A protein surface made mostly of helices poses a mixed chemical problem. Nonpolar side chains, which favor burial, lie beside amides and charges, which need water or a polar partner, and a binder must accommodate both at once. Here the surface belongs to a TfoX N-terminal domain-containing protein from Flavobacterium, and the binder is a nanobody of 126 residues. All structures and binding effects that follow are computed, and none is measured in a laboratory.

Target sequence: MPYNELLSLRIEKILIEMNVDFKQKKMFGGNTFMVNDKMCFGIMQEEIMLRVMDEFYETLLEENHVKPMDFTKKIIKGFLFIEKEAFKTDNQLLRWINYGLDFSERGILKHKKKK

Starting nanobody: QVQLQESGGGLVQAGGSLRLSCAASGRTFRRLVMGWYRQAPGKEREFVATINPLGSTDYADSVKGRFTISRDNAKNTVYLQMNSLKPEDTAVYYCAAARYYNVALSTRDPSKYKYWGQGTQVTVSS

The predicted pose of the binder on its target:
Amino acid sequence: MPYNELLSLRIEKILIEMNVDFKQKKMFGGNTFMVNDKMCFGIMQEEIMLRVMDEFYETLLEENHVKPMDFTKKIIKGFLFIEKEAFKTDNQLLRWINYGLDFSERGILKHKKKK
Amino acid sequence: QVQLQESGGGLVQAGGSLRLSCAASGRTFRRLVMGWYRQAPGKEREFVATINPLGSTDYADSVKGRFTISRDNAKNTVYLQMNSLKPEDTAVYYCAAARYYNVALSTRDPSKYKYWGQGTQVTVSS
């Protein structure tokens, strides 16, 4: 299994409860949640891939079970992996989801364009 | 933008009950952490209770067991049921709201709340 489907269902249920419009997009081995046409969070195996505003990035990296995203040989500031120990409860999971939703509202995708 | 309006305050004798309501404007109510704070004359604003988008609650020790926070997402309204009221509960009660980011692990810090109502007076006589 390339990603934990039960974790995906946990995230989906929370977004529905919050009345958030989202789309799910399968990508290389994982499942991502698109909000406001932005990738905000996703699931790779047992971990959450999370997009956060730059102002939170360094502070969140100091937390246990938070890692930078580096498997592409390029580190894109603002992307984190969250280990499952940091979202055992739905309240913990909601916290991470809220960082991604904040990005969906305030984030700018300028670095996706080569110009 | 979210606008908040409290109601239900008043004068009550010790041991009595009151129910406060806070109506919120806007389409994002379901995403908000809602809270109640209170401020007595000459004191700093004090945390009373919060409720998150999933319905999980937290209470100040001084009100636990006597006060109940609840929310009605269909009416964009949060409530504070206050039972067994004491004179020390006398204060202006403020409704507050925050987006859940930044307050998920601690909802007690008033500086995390961006939206505030104007307050409603609760007076508990002995």

Residues are numbered sequentially along each chain, not by an antibody scheme. In the starting model, all three binding loops take part. CDR1 reaches target E17, M18, N19 and E105, CDR2 covers target I14, M18, D90, N91 and L94, and CDR3 lies along the target's helical stretch from L94 to D102. Each trial alters the parent sequence, meaning the best design so far, and is compared with it.

The first trial is R99→F in CDR3, and according to the prediction it makes the binder far worse at holding the target. Binder R99 forms a salt bridge with target E105, which phenylalanine cannot do. Losing that charge pair may contribute in this sequence, but the variant has no reliably modelled position on the target, so the cause is uncertain. The parent sequence stays.

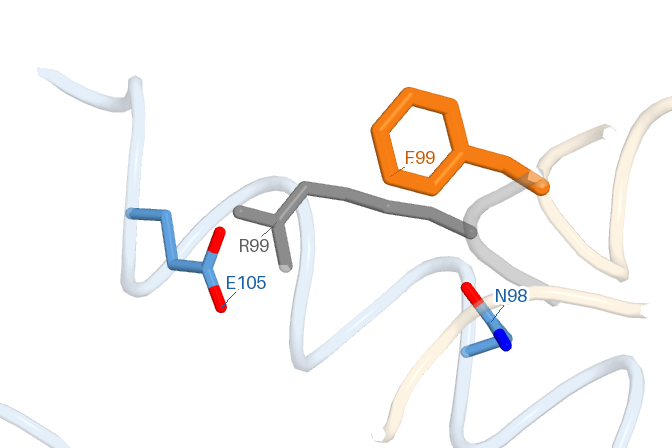
R99→F beside target N98 and E105, with the old side chain in gray, the new one in orange and target residues in blue. The close-ups each come from a single predicted structure, whose polar contacts are dashed; only those that persist from model to model count as bonds in the text.

Next is S56→D in CDR2, which is predicted to bind much more loosely than the parent sequence. Binder S56 forms a hydrogen bond with target N91, and the aspartate variant finds no dependable placement. Aspartate can also accept a hydrogen bond from an amide, so the old contact alone does not explain the result. Serine is kept.

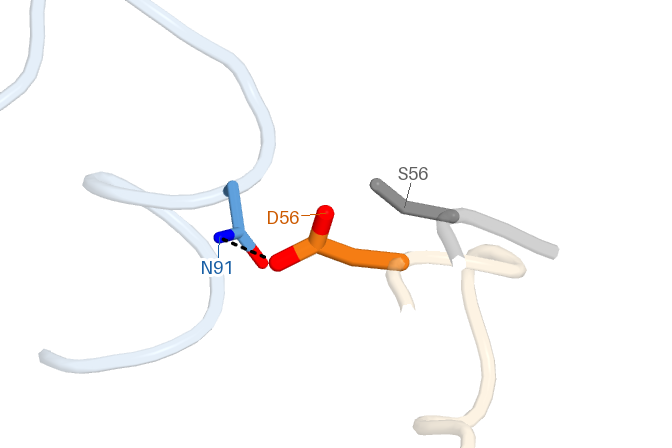
S56→D beside target N91.

R30→Q in CDR1: a worse binder in the prediction. Binder R30 donates a hydrogen bond to the backbone of target E17 and lies against target M18 and N19, where a helix gives way to a loop. Glutamine is shorter and neutral, and may lack the reach or charge that suits backbone carbonyls there. Its own contacts cannot be assigned with confidence, and arginine stays.

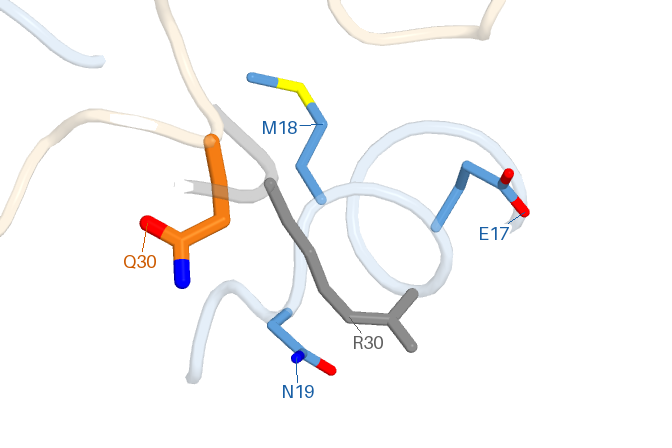
R30→Q with target E17, M18 and N19.

According to the prediction, L105→F in CDR3 weakens the binder's hold. Binder L105 rests against target R95, whose side chain offers a nonpolar stem as well as a charged tip. Aromatic rings often pair well with arginine, but this place may have room only for something smaller. The variant's placement is too uncertain to confirm that, and leucine is retained.

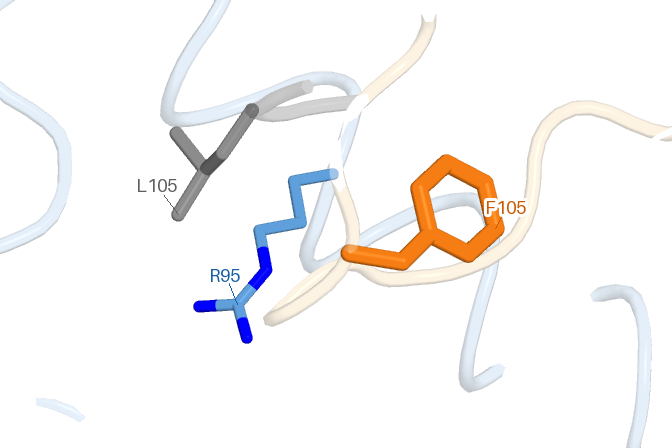
L105→F near target R95, with the variant laid onto the parent's pose.

Consider R31→Q in CDR1 together with P53→W in CDR2, a pair expected to bind far more loosely than the parent sequence. Binder R31 touches target M18 and forms a salt bridge with target E105, while binder P53 sits against target M18 and L94. One substitution removes a charge, and the other puts the largest side chain in place of a compact ring. No trustworthy complex emerges, and either change could be responsible. Neither is carried forward.

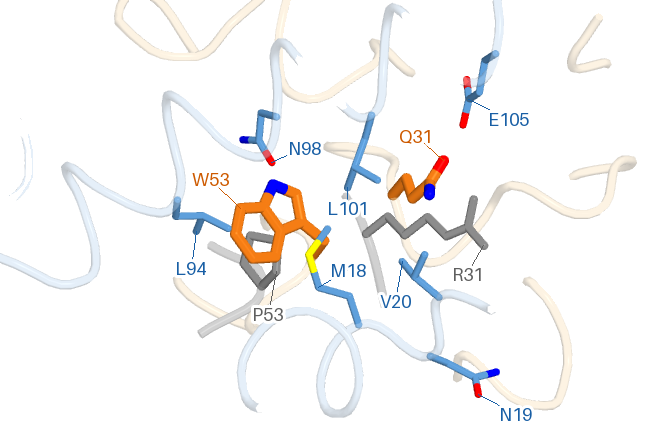
R31→Q and P53→W among target residues including M18, L94 and E105.

L54→R in CDR2: a much worse binder by computation. Binder L54 fits against target I14, D90 and L94. Arginine might in principle pair with the aspartate, but the other two neighbors are hydrocarbons, and no clear binding arrangement is found. A reasonable inference is that this patch favors the size and nonpolar shape of leucine, which stays.

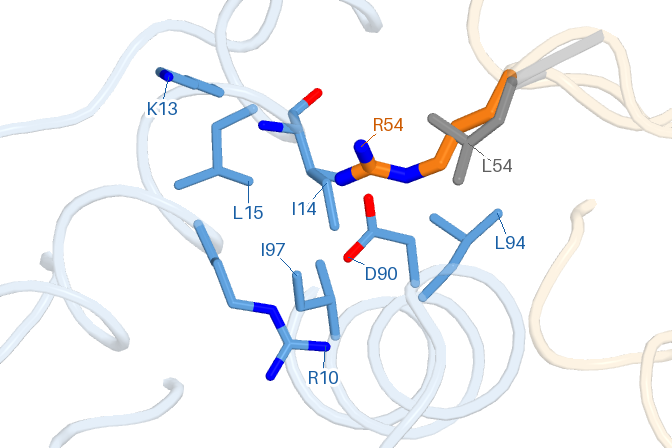
L54→R laid onto the parent's pose, with target residues including I14, D90 and L94.

According to the prediction, R99→F combined with Y101→H, both in CDR3, makes the binder better at holding the target. Binder F99 gives up the salt bridge to target E105 and only grazes target N98. Binder H101 keeps the tyrosine's contacts with target N98, Y99 and D102, adds one with target F56, and forms a hydrogen bond to N98.

CDR1 adjusts as well. Binder R30 moves its hydrogen bond from the backbone of target E17 to that of N19, and its packing from target N19 to V20. Binder R31 leaves target M18 and gains a backbone hydrogen bond to target N98. Since R99→F alone fares so poorly, the histidine makes the difference when phenylalanine is present, perhaps because a smaller side chain seats the loop better. Whether F99 itself helps is unknown. Both substitutions enter the parent sequence.

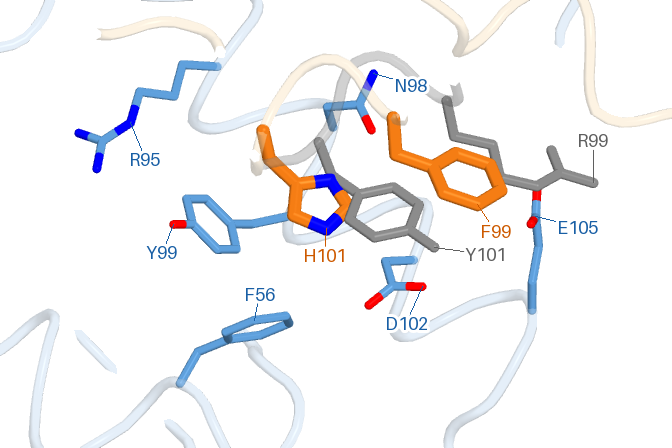
R99→F and Y101→H with target F56, R95, N98, Y99, D102 and E105.

Next is L54→W in CDR2, modelled as far looser than the new parent sequence. Binder L54 now contacts target I14 and L94, whereas the tryptophan variant cannot be placed reliably. Tryptophan offers plenty of nonpolar surface, so hydrophobicity alone seems insufficient, and its broad rings may not fit. Leucine remains.

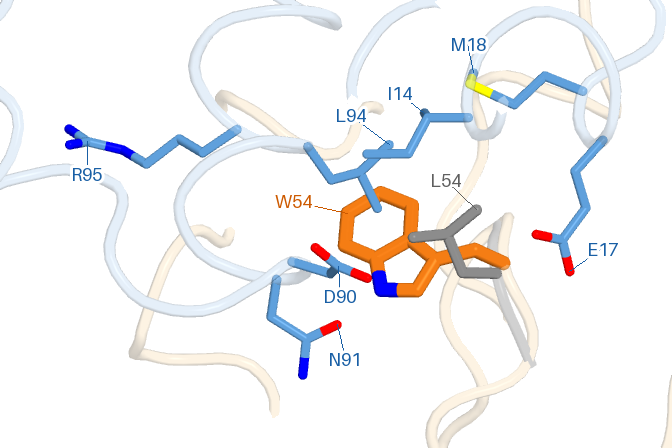
L54→W laid onto the parent's pose, with target residues including I14, M18 and L94.

S56→D in CDR2 with T107→V in CDR3: essentially no change in predicted binding. Binder D56 keeps the hydrogen bond that serine makes to target N91, binder position 107 has no lasting target contact with either side chain, and binder L54 regains contact with target D90. Aspartate, so costly in the starting design, is tolerated here, which suggests that its effect depends on the surrounding sequence. The parent sequence is unchanged.

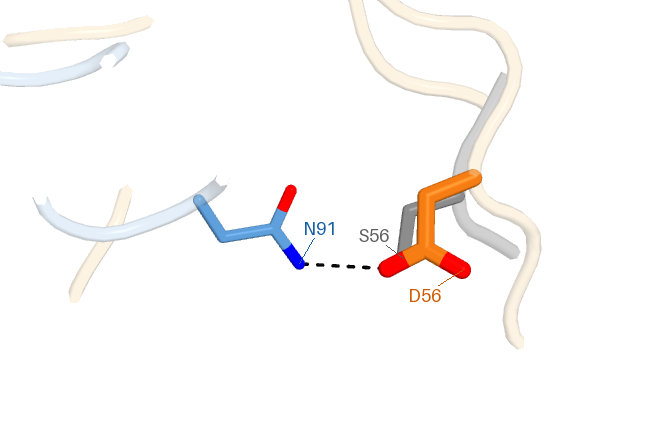
S56→D shown with target N91.

According to the prediction, R30→I in CDR1 with L54→M in CDR2 leaves the binder far worse at holding the target. Binder I30 still touches target V20, but loses the contact with M18 and the hydrogen bond to the N19 backbone. A hydrogen bond between binder R31 and target N98 also disappears. Binder M54 meets target I14 and L94 as leucine does. The visible losses lie in CDR1, although the paired trial cannot clear methionine. Both are set aside.

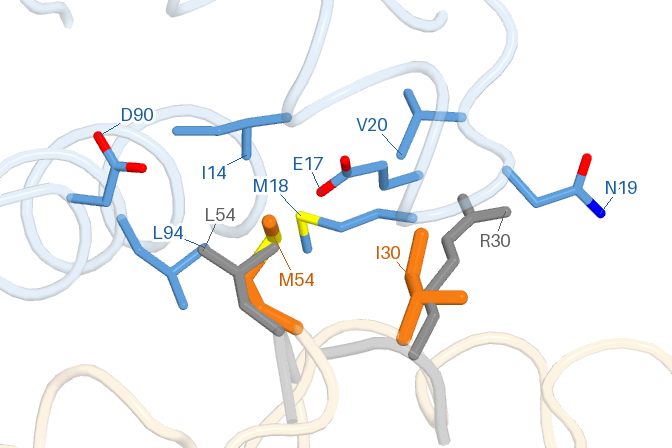
R30→I and L54→M with target residues including I14, M18, N19, V20 and L94.

Now take T107→V alone, which is computed to be about level with the parent sequence. Neither threonine nor the similarly shaped valine makes steady contact with the target from this CDR3 position. By extension, S56→D is probably close to neutral in this parent too. Threonine stays.

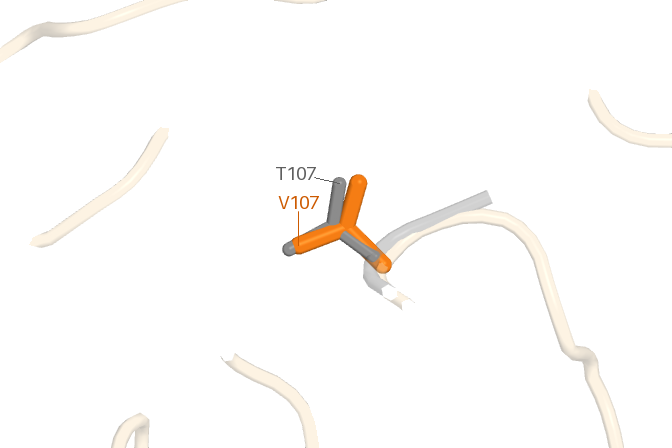
T107→V, with no target residue close enough to be drawn.

L54→F in CDR2 with H101→R in CDR3: a far worse binder in the model. The pair replaces the leucine against target I14 and L94 and the histidine against target F56, N98, Y99 and D102. Both new side chains are larger, so crowding at either site is plausible, even though arginine might pair with target D102. The variant has no well-defined placement, the two effects cannot be separated, and neither substitution is kept.

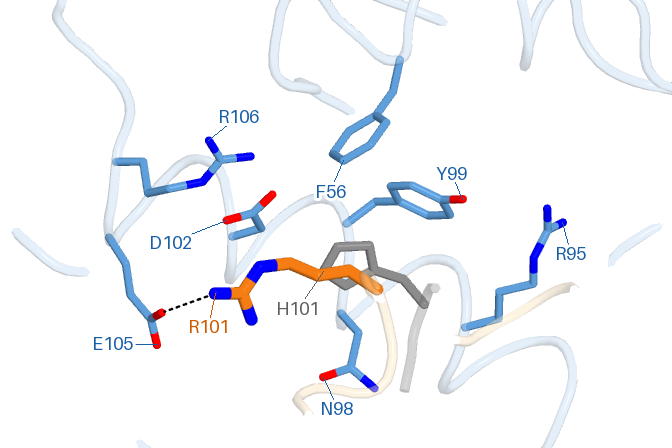
H101→R with target residues including F56, N98, Y99 and D102.

The prediction for Y100→K in CDR3 is a much weaker hold on the target. Binder Y100 lies against target L94 and R95 and forms a hydrogen bond to the backbone of target N91. Lysine removes the ring and could bring a positive charge close to R95. Either might explain the loss, though the lysine's contacts cannot be read with confidence. Tyrosine is retained.

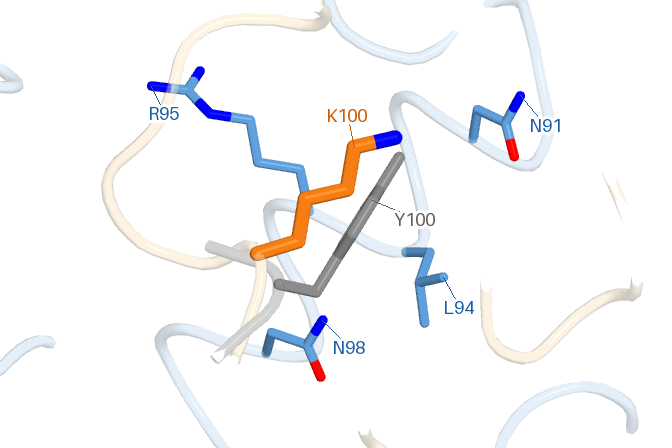
Y100→K with target N91, L94, R95 and N98.

Consider H101→L in CDR3, whose predicted binding is about the same as that of the parent sequence. Leucine keeps contact with target N98, Y99 and D102, but loses F56 and the hydrogen bond to N98. Binder R30 and R31 lose their hydrogen bonds to target N19 and N98, and CDR1 packing shifts from target V20 to E17, M18 and N19. The histidine's hydrogen bond therefore looks dispensable, and being smaller than tyrosine may matter more. With no clear gain, histidine stays.

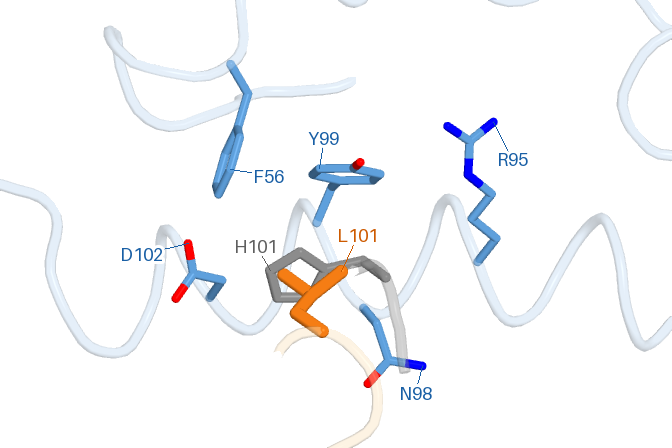
H101→L with target F56, R95, N98, Y99 and D102.

R30→M in CDR1 with N52→T in CDR2: a worse binder, as computed. Binder M30 still lies against target M18, but loses V20 and the hydrogen bond to the N19 backbone. Binder N52 forms a hydrogen bond with target N91, which the shorter threonine hardly reaches. New contacts from binder L54 to target D90 and binder Y100 to target N91 apparently do not compensate. Either lost hydrogen bond could matter, and the parent sequence stands.

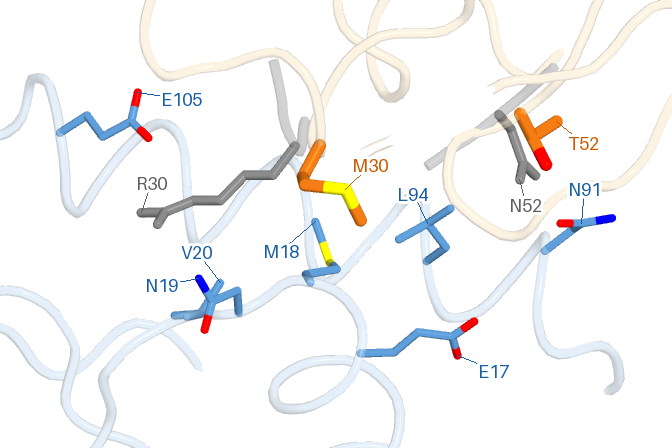
R30→M and N52→T with target residues including M18, N19, V20 and N91.

According to the prediction, N102→L in CDR3 improves the binder's hold on the target. Binder N102 only brushes target F56, whereas leucine settles against it. A nonpolar side chain suits an aromatic neighbor, and this is the likely source of the gain. Meanwhile binder R30 trades its hydrogen bond to target N19 and its contact with V20 for simple packing against N19, and binder R31 loses its backbone hydrogen bond to target N98, so those bonds appear not to be essential. The substitution is carried forward.

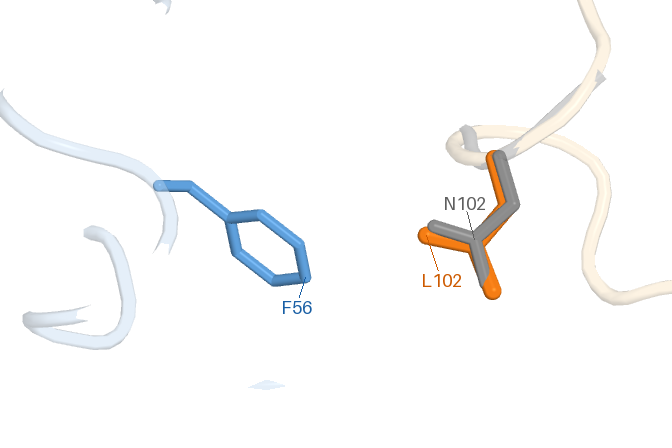
N102→L beside target F56.

The best design overall carries R99→F, Y101→H and N102→L, all in CDR3. It is predicted to bind far better than the starting nanobody, and its interface is modelled with moderate confidence.

Final sequence: QVQLQESGGGLVQAGGSLRLSCAASGRTFRRLVMGWYRQAPGKEREFVATINPLGSTDYADSVKGRFTISRDNAKNTVYLQMNSLKPEDTAVYYCAAAFYHLVALSTRDPSKYKYWGQGTQVTVSS

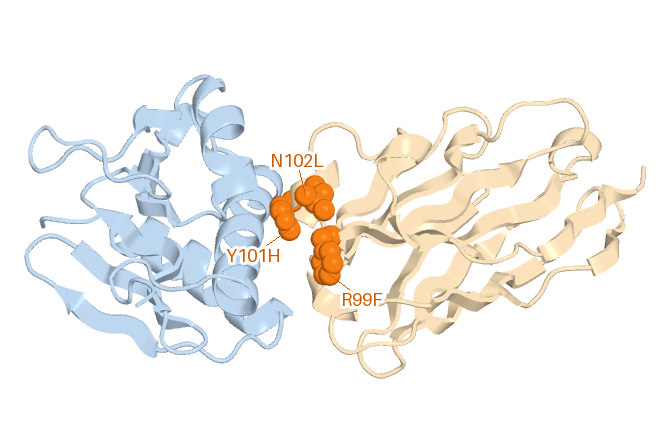
The whole final complex, with the target in pale blue, the binder in pale orange and the side chains that differ from the start as orange spheres.

The predictions favor a CDR3 that fits closely along the target helix. That means tyrosine at binder position 100 against target N91, L94 and R95, a medium-sized residue such as histidine or leucine at 101 against target N98, Y99 and D102, and a nonpolar leucine at 102 against target F56. Binder A104 and L105 cover target R95, while F99 is accepted in this company without a clear contact role. In CDR2, the favored arrangement puts P53 and L54 on the target's nonpolar patch around I14 and L94, with hydrogen-bonding side chains at 52 and 56 facing target N91. In CDR1, it keeps R30 beside target N19 and R31 paired with target E105.

The predictions disfavor bulky or charged residues at binder position 54, lysine at 100, phenylalanine at 105, and every tested design that gives up R30. They also disfavor phenylalanine at 99 or aspartate at 56 as lone changes to the starting sequence, so each needs to be judged together with the residues around it.